# A minibinder for a thioredoxin-like fold protein

A methionine in a surface loop is the most distinctive residue of this site, offering a flexible, nonpolar side chain next to backbone groups that can form hydrogen bonds. It belongs to the target, a thioredoxin-like fold domain-containing protein from Eubacteriales. All structures and effects on binding described here are computed, and none is measured.

Target sequence: MALFGFGKKKEESCGCTCSASAQCGCSCGSSSEQALVAVLGSGCKNCHTLWENMKQAAQELGLSEPVAYITDMEQIARSGVMSLPAVLVDGRVVSSGRVLSPADAAALLKKELG

Starting binder, 63 residues: SMWFEARALRDYILRFARLNAKSPNLYKRVVFKINRAFLEEKEPREIYRRLLRILRDFLEEIQ

Here is the predicted structure of the unmutated complex.
Amino acid sequence: MALFGFGKKKEESCGCTCSASAQCGCSCGSSSEQALVAVLGSGCKNCHTLWENMKQAAQELGLSEPVAYITDMEQIARSGVMSLPAVLVDGRVVSSGRVLSPADAAALLKKELG
Amino acid sequence: SMWFEARALRDYILRFARLNAKSPNLYKRVVFKINRAFLEEKEPREIYRRLLRILRDFLEEIQ
């Protein structure tokens, strides 16, 4: 019955009161650093271009958060997108199947974050 | 259960492939690979992993 289970475990949780805290080198809580803005992509040129344009737009708007680039198939599938590349803001799909120009990316971010 | 997750992923891949495959033959190959995964693997976790690989390979093929 030595279940560690999940969450409050040893801690990672990392560390509720300790547990390996985590230390963990864990990324348990760290993954909550999943960015406010993320690009989902397969790694193709169009997906990289969108990611660069989104980073440029975020910088121009003064966003302190990095724009994540997600290529993990499970995360892509869980998002439910039907086209790539896609943009997530605050966990919601706000664009898919397009490579936004830097200007369009900035407009999108102003709209979704403003 | 993991069976539910595997079936949900299958349904997602089928819809994604139907919308994005450039030819009917590409779509049919995805369907064939999915069917083989469910036929050949006995554990739903293994089916799930294989489905993720099918999705990755499909994405590489279309872009």
């Amino acid at each position: 019955m030595a279940l560690f289970g999940f969450g409050k475990k040893k801690e990672e949780s990392c560390g509720c009161t300790c547990s390996a805290s985590a230390q963990c080198g864990c990324s348990c809580g760290s993954s909550s650093e999943q960015a406010l803005v993320a690009v989902l992509g397969s790694g193709c040129k169009n997906c990289h271009t969108l990611w660069e344009n989104m980073k440029q737009a975020a910088q121009e708007l003064g966003l302190s958060e990095p724009v994540a680039y997600i290529t993990d198939m499970e995360q892509i599938a869980r998002s439910g997108v039907m086209s790539l590349p896609a943009v997530l803001v605050d966990g919601r799909v706000v664009s898919s199947g397009r490579v936004l120009s830097p200007a369009d990316a900035a407009a999108l971010l102003k709209k979704e974050l403003g | 259960s993991m069976w539910f997750e595997a079936r949900a992923l299958r349904d997602y891949i089928l819809r994604f492939a139907r919308l994005n495959a450039k030819s009917p033959n590409l779509y049919k190959r995805v369907v064939f690979k999915i069917n083989r995964a469910f036929l050949e693997e006995k554990e739903p976790r293994e089916i799930y992993r294989r489905l993720l690989r099918i999705l990755r390979d499909f994405l590489e093929e279309i872009q």

Binder helix 1 lies along the target loop running from G80 to L84, around that methionine, M82. Helix 3 meets the target helix bearing M73 and E74, and the binder's tail reaches target C44. Each trial changes the binder and is compared with the incumbent, the best design so far.

## The two contact helices

Trial 1 changes L to F at position 9, Y to W at position 12 and R to Y at position 15. Binder Y12 rests against target A77, G80 and M82 and hydrogen-bonds to the V81 backbone, while L9 and R15 only graze target A77 and M82, respectively. The variant is inferior by the score, and its placement on the target is uncertain. Tryptophan may be unable to reproduce the tyrosine's hydrogen bond, although any of the larger rings could crowd the loop.

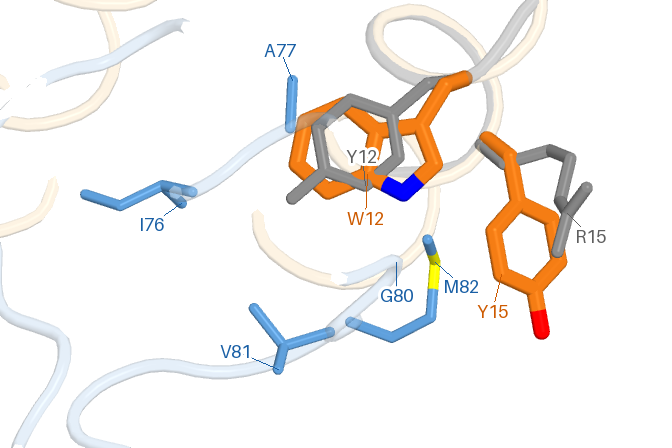
Y to W at position 12 and R to Y at position 15, laid onto the earlier pose near target A77, V81 and M82, with old side chains gray, new ones orange and target residues blue. Only one of the repeated predictions is pictured each time, with dashes for its possible hydrogen bonds; the discussion ignores those that don't recur across predictions.

Trial 2 combines E to M at position 5 with L to V at position 52. Binder E5 brushes target R78, and L52 lies against target M73 and E74. The modelled interaction gets much weaker, and no reliable pose emerges. Valine is shorter and less suited to a helix than leucine, so it may fit poorly here, but losing the charge at position 5 could also matter.

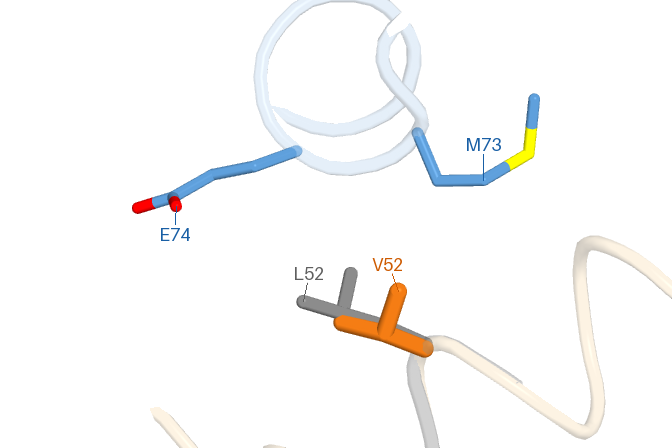
L to V at position 52, laid onto the earlier pose beside target M73 and E74.

## The tail and the end of helix 3

In trial 3, the only change is Q to N at position 63, where the glutamine touches target C44. The variant is about level with the incumbent by the score and is not adopted. Asparagine keeps the contact, suggesting that the length of an amide matters little here.

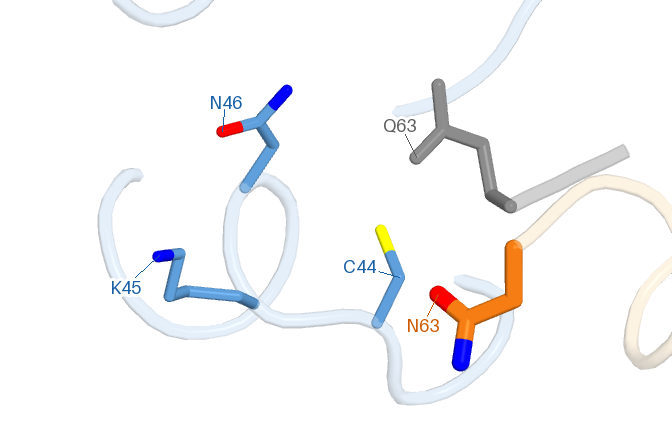
Q to N at position 63, near target C44, K45 and N46.

Trial 4 makes L to Q at position 26, L to F at position 55 and Q to M at position 63. Binder L26 has no lasting target contact, L55 sits against target M73, and Q63 meets target C44. The modelled interaction gets stronger, and all three changes enter the incumbent.

F55 now reaches target I76 as well as M73, and M63 spans target S42, C44 and L84. Q26 stays out of contact. Broader coverage of nonpolar surface is a plausible explanation, though the gain cannot be assigned to one change.

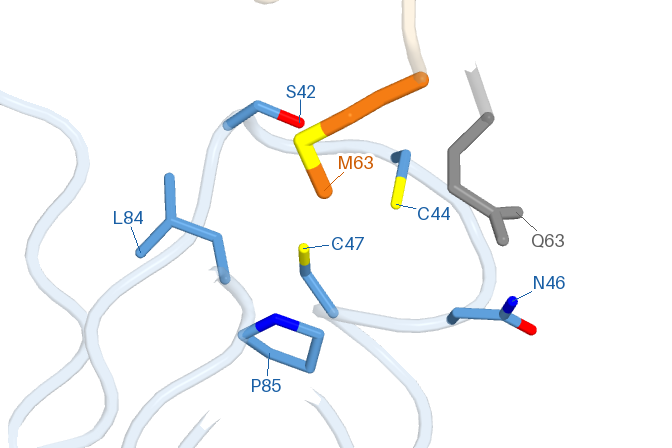
Q to M at position 63, with target S42, C44, L84 and their neighbours.

## Helix 1 along the methionine loop

Trial 5 introduces M to L at position 2, Y to E at position 12 and R to L at position 45. Of the original residues, only Y12 engages the target steadily, through its packing on A77, G80 and M82 and its bond to the V81 backbone. This design is far inferior by the score and has no dependable pose. Glutamate lacks the ring and normally cannot donate a hydrogen bond, which makes it the likeliest cause, although it is not tested alone.

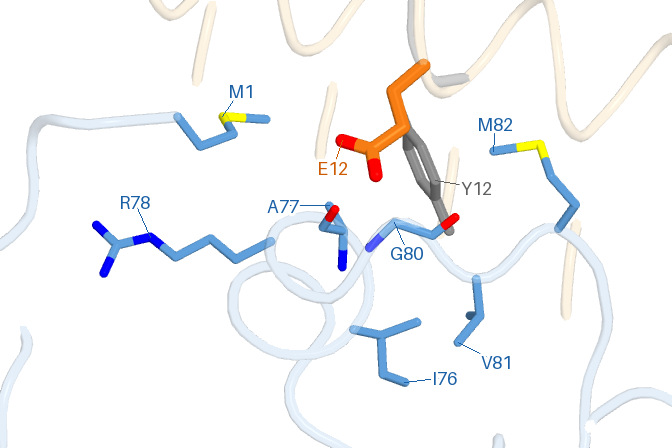
Y to E at position 12, laid onto the earlier pose near target A77, G80, V81 and M82.

Trial 6 pairs L to Y at position 9 with R to Y at position 15. Binder L9 skims target A77, and in this incumbent R15 leans on target M82. The modelled interaction becomes much weaker, with the binder's placement unresolved. Y12 is retained this time, so rings at its flanking positions appear to be a problem in their own right, perhaps for lack of room.

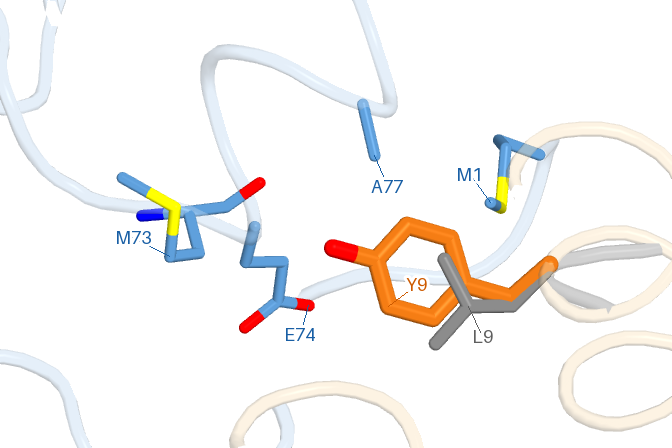
L to Y at position 9, laid onto the earlier pose near target M73, E74 and A77.

Trial 7 changes N to Q at position 20 and E to K at position 60. Binder N20 hydrogen-bonds to the backbone of target M82, whereas E60 makes no steady contact. The result is superior by the score, and both changes are kept.

Q20 preserves the hydrogen bond and also lies against target S83, while K60 remains out of contact. The pose shifts, and binder F16 loses its contact with target L84. The longer amide may suit the loop better, but its effect is not separated from the charge reversal at position 60.

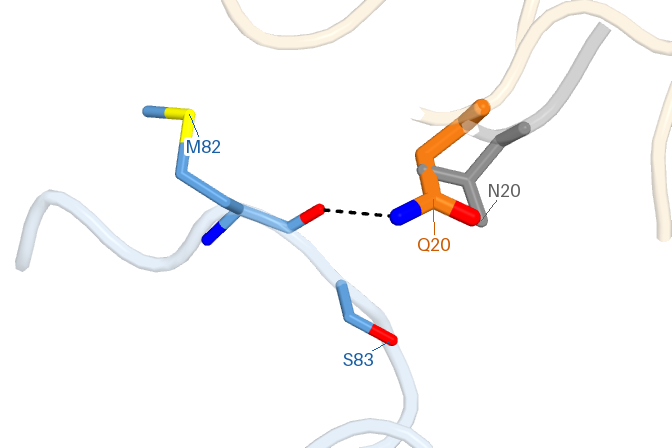
N to Q at position 20, beside target M82 and S83.

Trial 8 tests L to N at position 19, replacing a leucine that packs against target M82. With this single change, the modelled interaction gets much weaker. N19 only grazes the methionine, and the binder moves. A polar amide is probably a poor substitute for the hydrocarbon surface that covers M82.

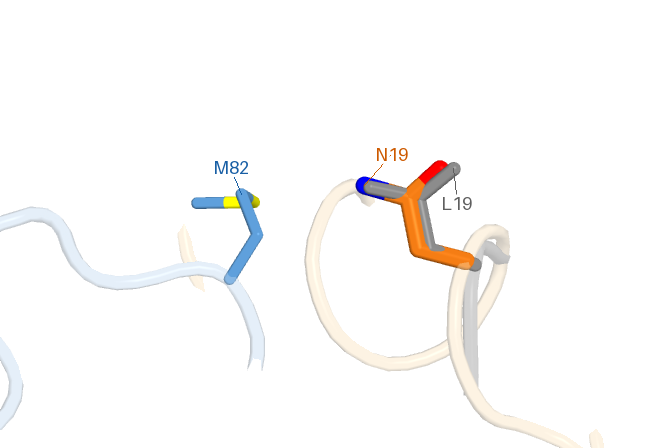
L to N at position 19, next to target M82.

## The surface from E74 to C44

Trial 9 makes F to E at position 4 and M to N at position 63. Binder F4 has no persistent target contact, and M63 touches target S42, C44 and L84. The variant is inferior by the score. In a shifted pose, N63 hydrogen-bonds to target S42 and keeps C44 but no longer reaches L84. The polar bond may not repay the lost nonpolar packing, though E4 could contribute without touching the target.

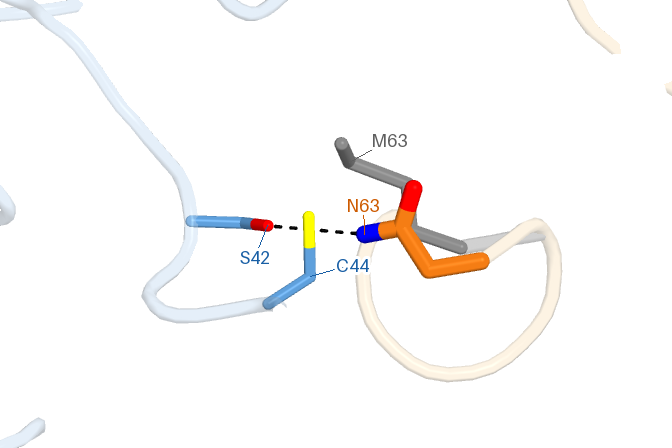
M to N at position 63 beside target S42 and C44, with the old binder laid onto the new pose.

Trial 10 combines E to A at position 5, F to L at position 55 and M to N at position 63. Binder E5 lightly touches target F4, F55 covers target M73 and I76, and M63 lies on target S42, C44 and L84. The modelled interaction is much weaker, and no pose can be trusted. Shrinking positions 55 and 63 plausibly gives up the coverage gained in trial 4, but the effect of A5 is unknown.

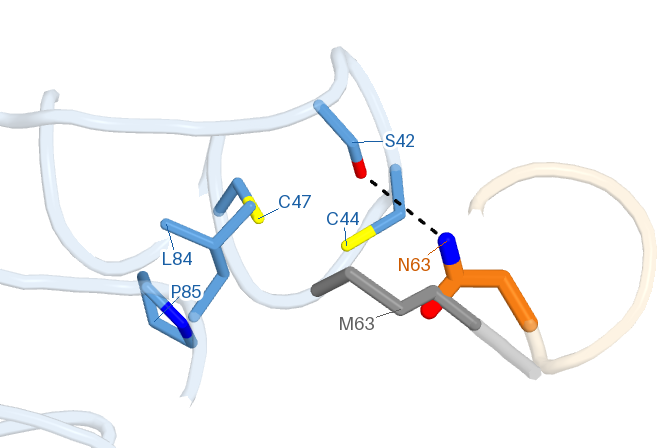
M to N at position 63, near target S42, C44 and L84.

In trial 11, the changes are R to K at position 15, which contacts target M82, and L to I at position 52, which contacts target M73 and E74. By the score, the design is inferior to the incumbent. Both new residues keep the same partners while the pose shifts, so the contacts do not explain the loss. Isoleucine branches near the backbone, as valine does, and may share its difficulty at position 52.

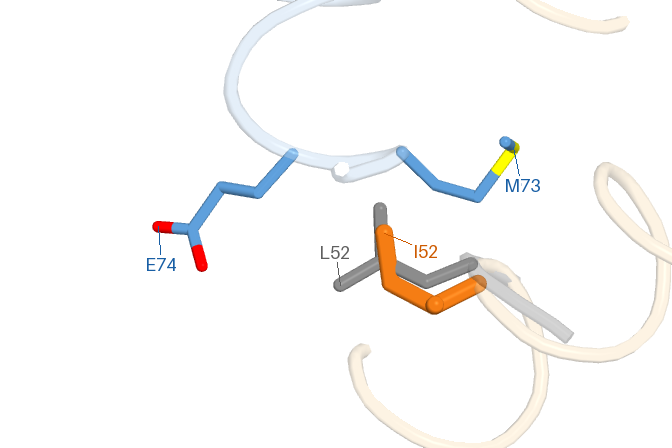
L to I at position 52, beside target M73 and E74.

Trial 12 changes Y to V at position 48, where the ring lies against target E74. The modelled interaction gets weaker. V48 has no steady target contact, and the pose shifts. Valine is presumably too short to reach the glutamate, and it lacks the hydroxyl that hydrogen-bonds to E74 in the starting design.

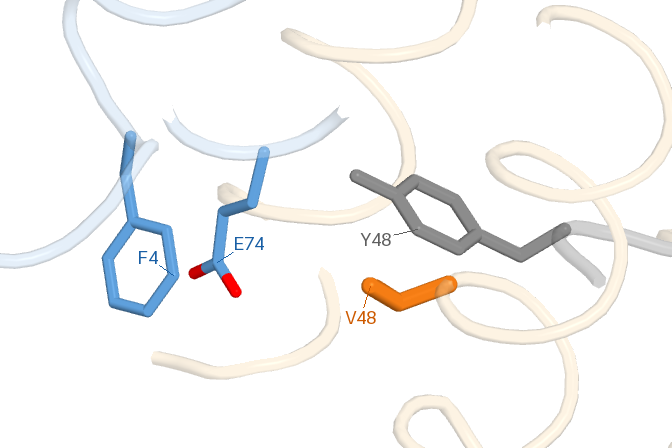
Y to V at position 48, with target F4 and E74.

## Helix 2 and nearby surface

Trial 13 makes K to R at position 33, L to K at position 39 and E to K at position 46. None of these binder residues is in steady contact with the target. The variant is superior by the score and becomes the incumbent with all three changes. The new side chains also stay clear of the target, leaving the gain unexplained by contacts. Added positive charge or an effect on the binder's fold is possible.

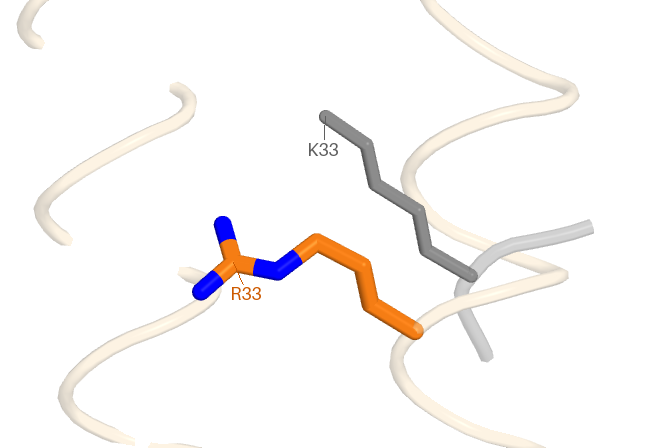
K to R at position 33, with no target residue close enough to be drawn.

Trial 14 changes N to Q at position 25, a helix 2 residue without a lasting target contact. The design is far superior by the score, and Q25 is carried forward. It makes no steady contact either, so the interface offers no direct explanation. Glutamine generally favors helices more than asparagine does and may steady the fold.

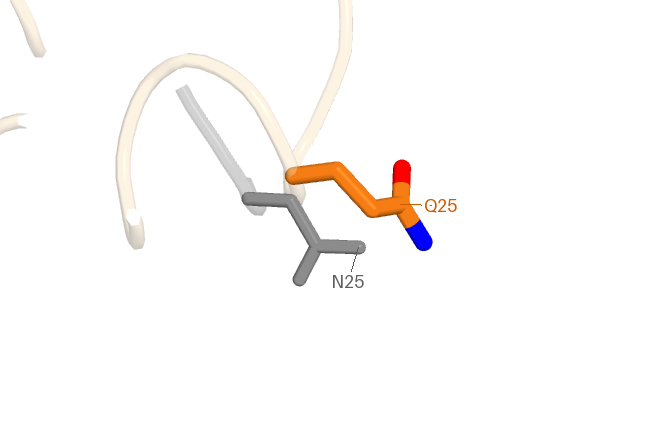
N to Q at position 25, with no target residue near enough to appear.

## Around the M73 helix

Trial 15 pairs A to I at position 8 with L to H at position 52. Binder A8 has no regular target partner, while L52 rests on target M73 and E74. The modelled interaction gets much weaker, and the pose is uncertain. A polar ring may fit this spot poorly, consistent with a preference for leucine's shape, but I8 could also be responsible.

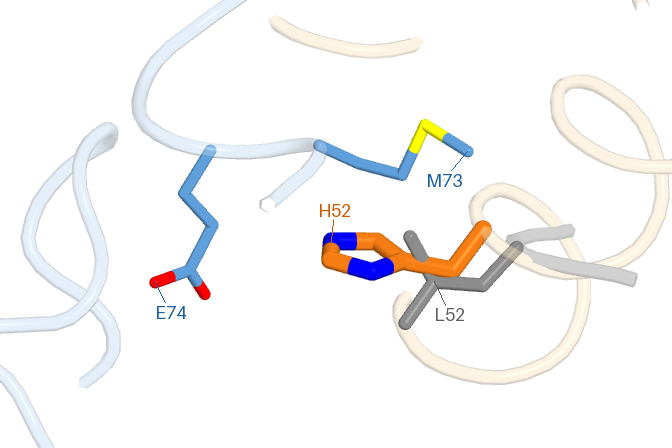
L to H at position 52, near target M73 and E74.

Trial 16 introduces L to I at position 9, Y to W at position 12 and R to F at position 15. Binder L9 grazes target A77, and R15 lies on target M82. Y12 contacts target A77, G80 and M82 and bonds to the V81 backbone. The variant is far inferior by the score, with no reliable placement. As in trial 1, larger rings at positions 12 and 15 may crowd the loop or cost its hydrogen bond.

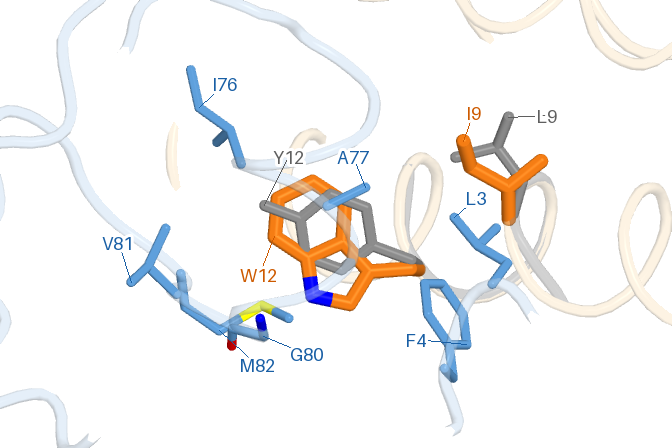
Y to W at position 12 and L to I at position 9, laid onto the earlier pose near target A77, V81 and M82.

Trial 17 changes A to I at position 8, F to Y at position 55 and M to F at position 63. Binder A8 makes no steady contact, F55 meets target M73 and I76, and M63 meets target S42, C44 and L84. The modelled interaction becomes much weaker.

I8 stays out of contact, and Y55 adds target A77 to its partners. F63 retains only target L84, and binder Q20 loses target S83. A rigid ring may follow the surface less well than methionine, although the hydroxyl on Y55 or the bulk of I8 could share the blame.

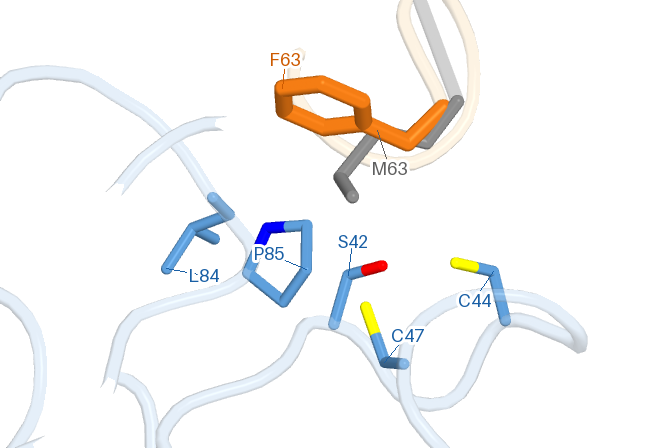
M to F at position 63, near target S42, C44 and L84.

## What the target wants from a binder

The best design is that of trial 14, which carries the changes from trials 4, 7, 13 and 14. It is far superior to the start by the score, and its interface is predicted with confidence.

Final sequence: SMWFEARALRDYILRFARLQAKSPQQYKRVVFRINRAFKEEKEPRKIYRRLLRIFRDFLKEIM

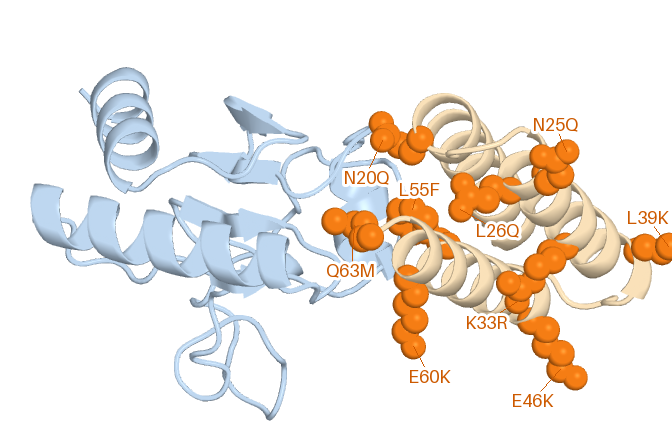
The final complex, with the target pale blue, the binder pale orange and side chains that differ from the start as orange spheres.

The predictions favor surrounding target M82 with binder Y12, R15, F16 and L19, while Y12 and Q20 hydrogen-bond to the loop's backbone. F16, never varied, covers target V81 through L84 in the final model. The evidence is most direct for a nonpolar side chain at position 19.

Along helix 3, they favor tyrosine at position 48 to pack against and hydrogen-bond to target E74, leucine at 52 beside M73, and phenylalanine at 55 to reach I76. Binder R56 and L59, both unvaried, complete the cover of M73. A flexible methionine at position 63 spans target S42, C44 and L84. Away from the interface, glutamine at position 25 brings a large predicted gain.

The predictions argue against asparagine at position 19 and valine at 48. With less certainty, because these changes come in groups, they also discourage replacing Y12 or L52, placing rings at positions 9 or 15, and putting isoleucine at 8 or phenylalanine at 63.